The target was a DUF2262 domain-containing protein from Ruminococcus, possibly a single domain of the full protein. Its binding site spanned a face of β-strands, the adjoining loops and the C-terminal end, mixing acidic and aromatic side chains.

Target sequence: MFGKKEQPPQPQTPQRVYIDTPFGQFTDYYEQHNNPSCCNVFDWYEDDGEPLEVTVFYDDPVAKTADKGFEALGRFLADKANVDYRVKMAALDALADSEGFIPDENGMLTSKSLFLDGMRIEYIEIDREGNAEFGIYECRAQDVRMVAVTLTDKGTFEVKVSRYGEEEW

Starting binder, a 76-residue minibinder with two helices: MEKLIEKLKQLAELLDREAIRIERLAEMLEFAIEDGDEESEEQISRLAEKLKVAIEFFNSAMKAFVKLLEKIIKEQ

Predicted structure:
Amino acid sequence: MFGKKEQPPQPQTPQRVYIDTPFGQFTDYYEQHNNPSCCNVFDWYEDDGEPLEVTVFYDDPVAKTADKGFEALGRFLADKANVDYRVKMAALDALADSEGFIPDENGMLTSKSLFLDGMRIEYIEIDREGNAEFGIYECRAQDVRMVAVTLTDKGTFEVKVSRYGEEEW
Amino acid sequence: MEKLIEKLKQLAELLDREAIRIERLAEMLEFAIEDGDEESEEQISRLAEKLKVAIEFFNSAMKAFVKLLEKIIKEQ
Repeated sequence: MFGKKEQPPQPQTPQRVYIDTPFGQFTDYYEQHNNPSCCNVFDWYEDDGEPLEVTVFYDDPVAKTADKGFEALGRFLADKANVDYRVKMAALDALADSEGFIPDENGMLTSKSLFLDGMRIEYIEIDREGNAEFGIYECRAQDVRMVAVTLTDKGTFEVKVSRYGEEEW
Repeated sequence: MEKLIEKLKQLAELLDREAIRIERLAEMLEFAIEDGDEESEEQISRLAEKLKVAIEFFNSAMKAFVKLLEKIIKEQ
């Protein structure tokens, strides 16, 4: 307490503010960035090591609480392989309505299998209500796409496909 | 013209969101480097890889943005 009067000027770099959660330390973005969320990076895929960014939005950013969001995250982390599969299947179903399926060069495996193998969830954003958006980036030669798969707090899927390639113009 | 402008705004919003992600990842990487322990070495690797992927996606989205802007100029 008494050292606060003699505190040096704030450093030019952002101050480290962490919150302790059952899933490790998350970086807080409310105090320094006025963003009511916290973030961490997890190992989601065991075989290739590509990490997953998780953002959890606070229900009370002053108290830094996110009860529904962390409860949802706990369910996802307890069942990663099944969650990954279900999210990718929801994305695939939405893409199949617009893209069609093409066999590989050997006539083996459906386009469905090739899409599943190539999909990676890049982030999860969990809102105050426990709804989770799973983001899948897809960059093809001429297209930038994002497939946003929302798993609602009721356990249903809502999918939004956004395309930003010349074929959309 | 209005359809193209709407798509330009949507792409600008995507770029803004991805820039925020890049900033967050860079900040977390700075923190992991400052922590400096052996456990931080794996976290540094994770964050660097994620940052690389985020930057690559941002670059692709920026290229799409410039192409869309060029189309708008031609349609004017």

All structures and outcomes here were computed, and none was measured in an experiment. Each trial changed the binder and was compared with the baseline, the best design up to that point.

## Trial 1: L68K

L68K reduced predicted binding. Leucine at this position in helix 2 had packed against target W169, the C-terminal residue. Lysine kept that contact, but its flexible, charged side chain was probably a poorer partner for the indole ring. Binder R17 also stopped packing on target Y123.

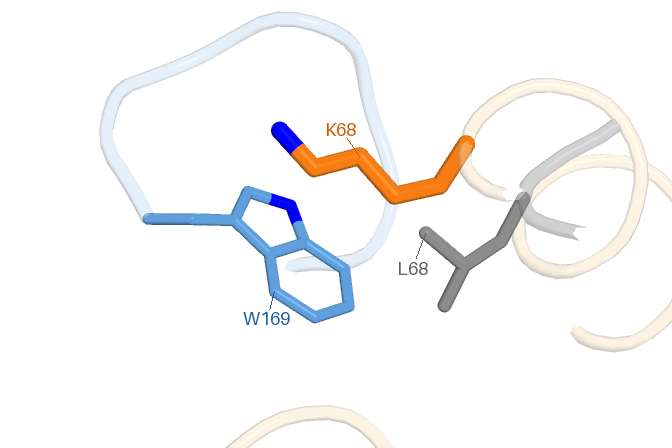
L68K beside target W169, with the old side chain in gray, the new one in orange and target residues in blue. In every panel, a dashed line is a polar contact in that particular model; the text counts only contacts that most of the models share.

## Trial 2: K7R/M28L/R46H

K7R/M28L/R46H scored below the baseline. In helix 1, R7 traded packing on target E168 for a salt bridge with E167 and a hydrogen bond to the E166 backbone. L28 only grazed the target, where methionine had rested on C39, N40 and V41. In helix 2, H46 hydrogen-bonded to the backbone of target G49 but lacked arginine's salt bridge with D43. Either loss could have outweighed the gains.

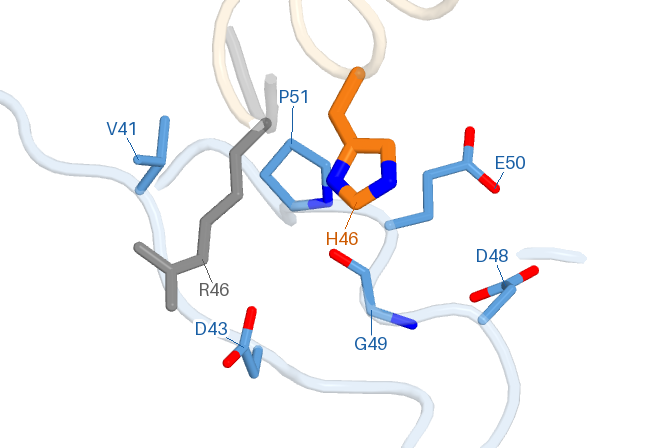
R46H near target D43, G49 and P51.

## Trial 3: L68F

With L68F, predicted binding was weaker. Phenylalanine made no stable target contact, giving up leucine's packing on target W169, and binder R17 lost its interactions with target Y123 and E125. Aromatic rings often stack well, but this larger, stiffer side chain apparently did not fit the available geometry.

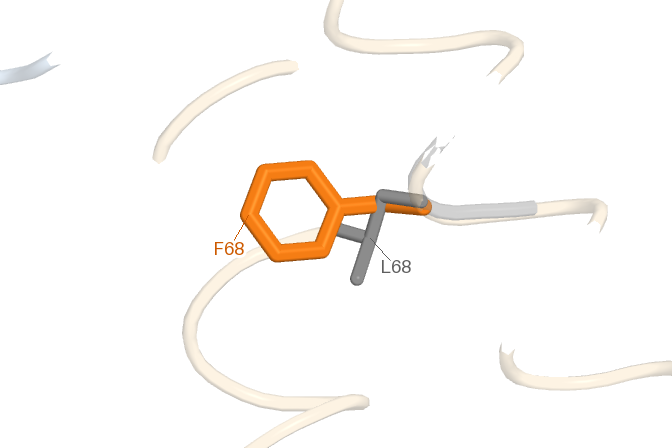
L68F, with the old binder overlaid on the new pose and no target residue close enough to draw.

## Trial 4: R21Y

R21Y was a far poorer predicted binder. Arginine, midway along helix 1, had formed a salt bridge with target E53 and a hydrogen bond to Y137. The variant could not be placed reliably, so its contacts were unknown. A neutral ring plausibly could not replace a long, positive side chain among the acidic residues of these strands.

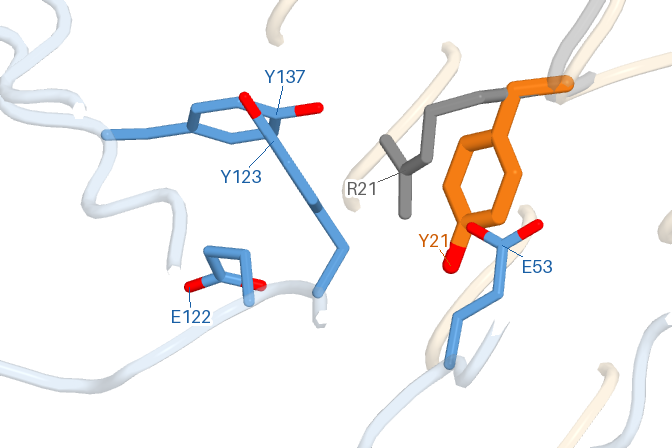
R21Y overlaid on the earlier design's pose, near target E53, E122, Y123 and Y137.

## Trial 5: F31T/E49V/L68N

F31T/E49V/L68N was expected to reduce affinity. T31 gained a hydrogen bond to target R16 but lacked phenylalanine's packing on T27. V49 settled against target P51, which glutamate had only brushed. N68 left target W169 and made glancing contact with Y164 and G165. Lost hydrophobic packing was a likely cause, although no single change could be blamed.

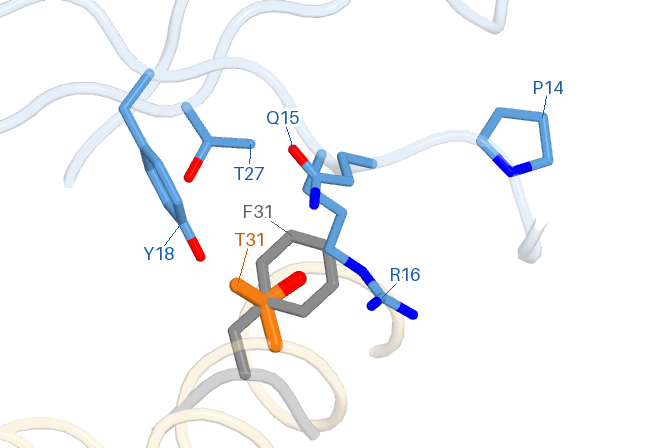
F31T near target R16, Y18 and T27.

## Trial 6: R24D/F57H/K67Y

For R24D/F57H/K67Y, predicted binding was reduced. R24 had hydrogen-bonded to target T55 and the Y29 backbone, F57 had packed on target Y137, C139 and V144, and K67 had lain against target W169. The variant's placement was too uncertain to assign new contacts. Reversing a charge and making a hydrophobic contact more polar could both have contributed.

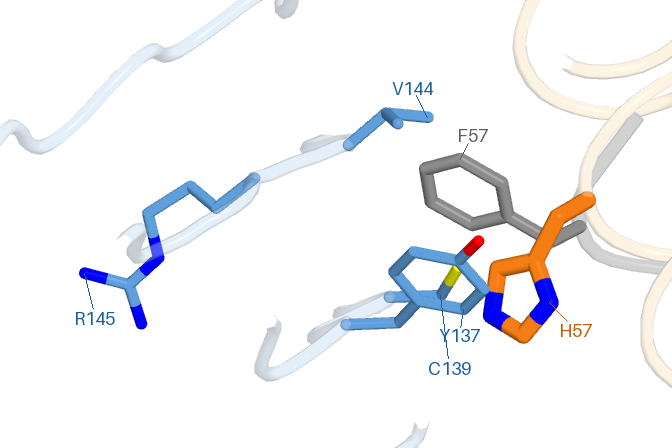
F57H overlaid on the earlier design's pose, near target Y137, C139 and V144.

## Trial 7: A64I

A64I improved predicted binding and became the baseline. Alanine, in helix 2, had scarcely reached target Y164 and W169, whereas isoleucine packed against Q142 and D143. The larger, branched side chain probably filled space that a methyl group left empty. Binder D35 also gained packing on target Y18. The improvement came even though binder R17 lost its contacts with target Y123 and E125.

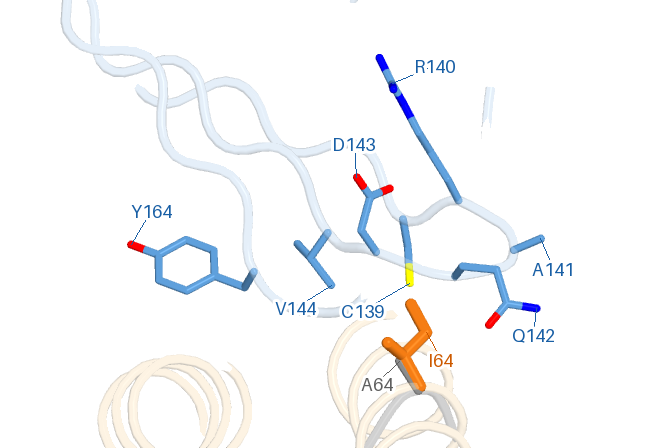
A64I near target Q142, D143, V144 and Y164, with the old binder overlaid on the new pose.

## Trial 8: Q43E

Predicted binding was much weaker with Q43E. Glutamine, in helix 2, had hydrogen-bonded to target N40, while glutamate held no consistent contact. Binder D35 lost target Y18, and binder R46 stopped packing on target D43. Glutamate matches glutamine in size but lacks its hydrogen-bond donor and adds negative charge near an acidic surface, which may explain the drop.

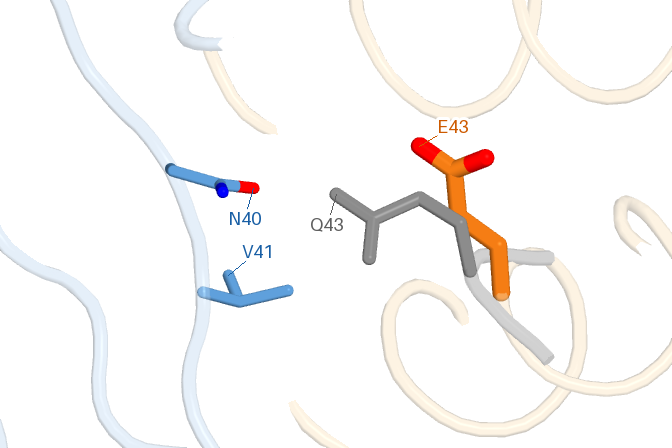
Q43E beside target N40 and V41.

## Trial 9: L11W/L25N/I64Y

L11W/L25N/I64Y scored far below the baseline. L11 had packed on target Y164, L25 on target E53, and I64 on target Q142 and D143. No dependable binding mode emerged for the variant. The large rings at positions 11 and 64 may have crowded the same end of the site, but their effects were not separated from that of L25N.

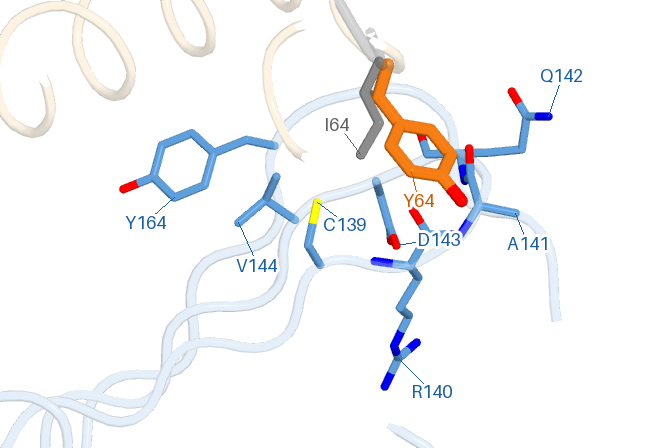
I64Y overlaid on the earlier design's pose, near target Q142, D143, V144 and Y164.

## Trial 10: Q10E/E27D/D35E

Q10E/E27D/D35E was a poorer predicted binder. E10 packed on target Y164 as glutamine had. D27 exchanged glutamate's contacts with target H33 for a salt bridge with R16 and a hydrogen bond to Y29. E35 lost aspartate's interactions with target R16 and Y18. The binder shifted, and its M28 and F31 both left target T27, so these chemically modest changes together rearranged several contacts.

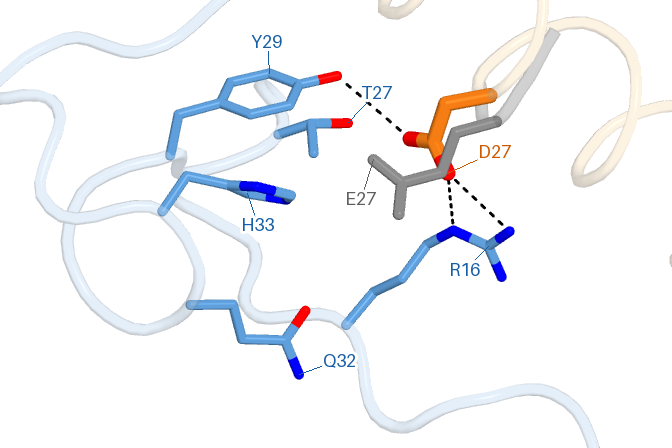
E27D near target R16, Y29 and H33.

## Trial 11: E27D/M28F/K63R

E27D/M28F/K63R scored above the baseline, and all three changes were carried forward. D27 again left target H33 and hydrogen-bonded to Y29. F28 kept methionine's packing on target T27, C39 and N40, and reached V41 in place of Y29. Neither lysine nor arginine at position 63 engaged the target consistently.

The binder shifted, bringing its L4 onto target W169 and its L14 onto target M146. Binder R17 regained its salt bridge with target E125, while binder R21 lost the one with target E53. A broad ring covering the strand surface was a plausible source of the gain, but M28F was not tested alone.

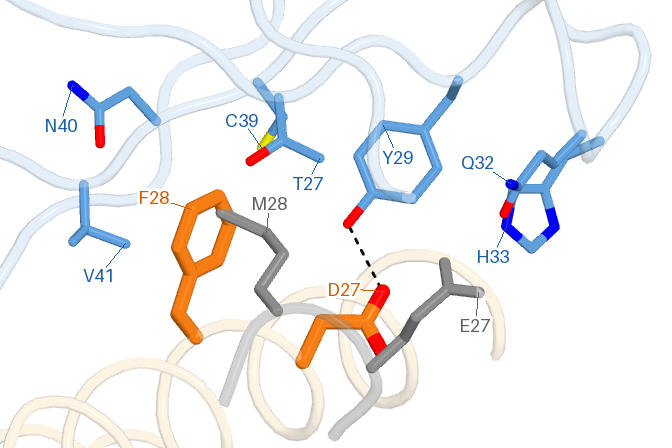
M28F and E27D near target T27, Y29, H33, C39, N40 and V41.

## Trial 12: F57I/R63I/K71I

F57I/R63I/K71I weakened predicted binding. I57 still touched target Y137 and C139 but lacked phenylalanine's contacts with V144 and M146. I63 only skimmed target A141, and I71 packed on target W169 as lysine had. Reduced coverage of the hydrophobic patch was the most evident loss, though the three changes were confounded.

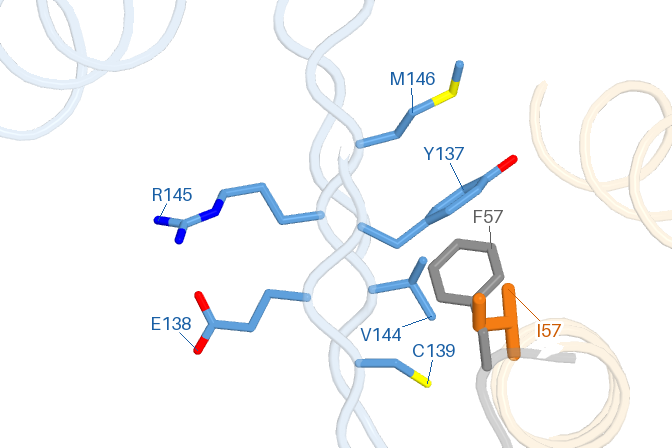
F57I near target Y137, C139, V144 and M146.

## Trial 13: K7D

K7D was expected to enhance affinity and became the baseline. Lysine had by then made only marginal contact with target R163, Y164 and E168. Aspartate packed on Y164 and hydrogen-bonded to W169. Binder Q10 gained a hydrogen bond to target Y164 and binder I64 reached target V144, while binder L14 left Y164. A short hydrogen-bond acceptor apparently suited this spot better than a long cation, despite the nearby target glutamates.

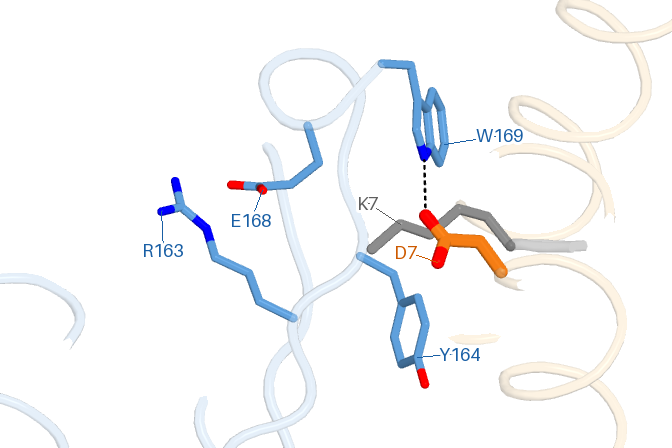
K7D near target R163, Y164, E168 and W169.

## Trial 14: F57I

F57I alone sharply reduced predicted binding. As in trial 12, isoleucine retained target Y137 and C139 but lost V144 and M146. Binder D7 also stopped packing on target Y164, and binder R21 lost its salt bridge with target E125. With the change isolated, the result suggested that hydrophobicity was insufficient here and that the patch needed the reach of the phenyl ring.

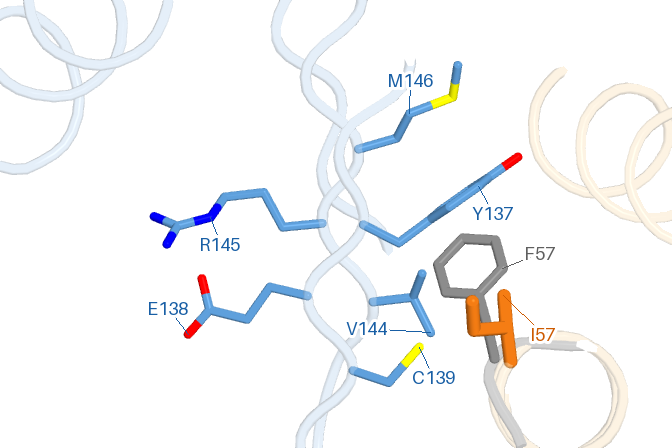
F57I beside target Y137, C139, V144 and M146.

## Trial 15: L68V

L68V gave weaker predicted binding. Valine still packed on target W169, but binder D7 lost its packing on target Y164, binder Q10 its hydrogen bond to Y164, and binder L14 its contact with target M146. The shorter side chain may have seated this end of the binder less well. Together with the lysine and phenylalanine results, this pointed to a preference for leucine's size and shape.

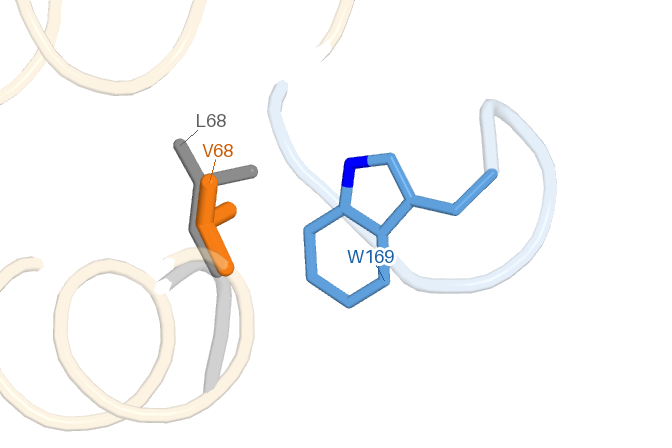
L68V beside target W169.

## Trial 16: L25T/E49K/V53K

With L25T/E49K/V53K, predicted binding was essentially unchanged, and the baseline was retained. T25 replaced leucine's packing on target E53 with a hydrogen bond. K49 hydrogen-bonded to the backbone of target D48, where glutamate had made no lasting contact. K53 formed salt bridges with target E50 and E122 but gave up valine's packing on Y137. The cost of stripping water from these polar groups, along with the lost packing, may have offset the new bonds.

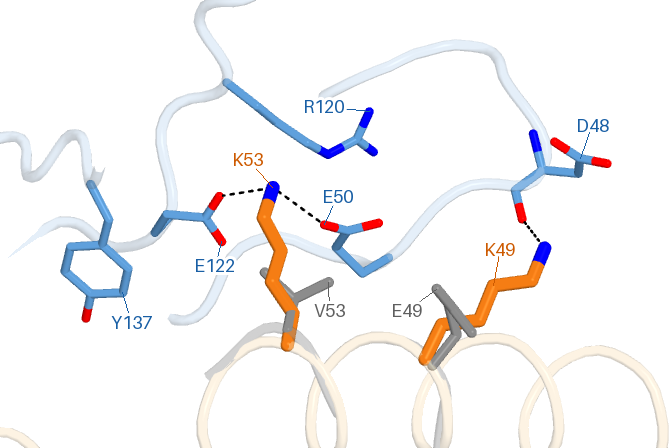
V53K and E49K near target D48, E50, E122 and Y137.

## Final design

The best design came from trial 13 and carried K7D/E27D/M28F/K63R/A64I. Its predicted binding was much stronger than that of the starting binder, and its interface was modelled with confidence.

Final sequence: MEKLIEDLKQLAELLDREAIRIERLADFLEFAIEDGDEESEEQISRLAEKLKVAIEFFNSAMRIFVKLLEKIIKEQ

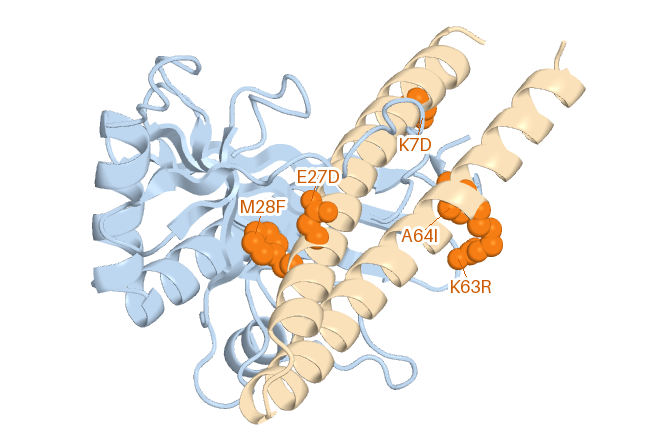
The whole final complex, with the target in pale blue, the binder in pale orange and side chains that differ from the start as orange spheres.

## What the predictions favored

The predictions favored closely fitted hydrophobic side chains along helix 2 of the binder: phenylalanine at 57 across target Y137, C139, V144 and M146, isoleucine at 64 against target D143, V144, Y164 and W169, and leucine at 68 on target W169. In helix 1, aspartate at 7 was preferred to lysine, joining binder Q10 and L11 around target Y164. Phenylalanine at 28, over target C39, N40 and V41, and aspartate at 27, bonded to target Y29, were supported only as part of a combined change.

Charge in the final model followed the local surface. Binder R17, R21 and K50 paired with the target's acidic strand residues E122, E125 and E133, while binder E30 and E34 paired with target R16.

The clearest changes to avoid were replacing arginine with tyrosine at binder position 21, glutamine with glutamate at 43, and phenylalanine with isoleucine at 57. Lysine, phenylalanine and valine at 68 were also disfavored, and large rings at 11 and 64 remained suspect. Extra salt bridges brought no predicted advantage in the variant that gave up packing to form them.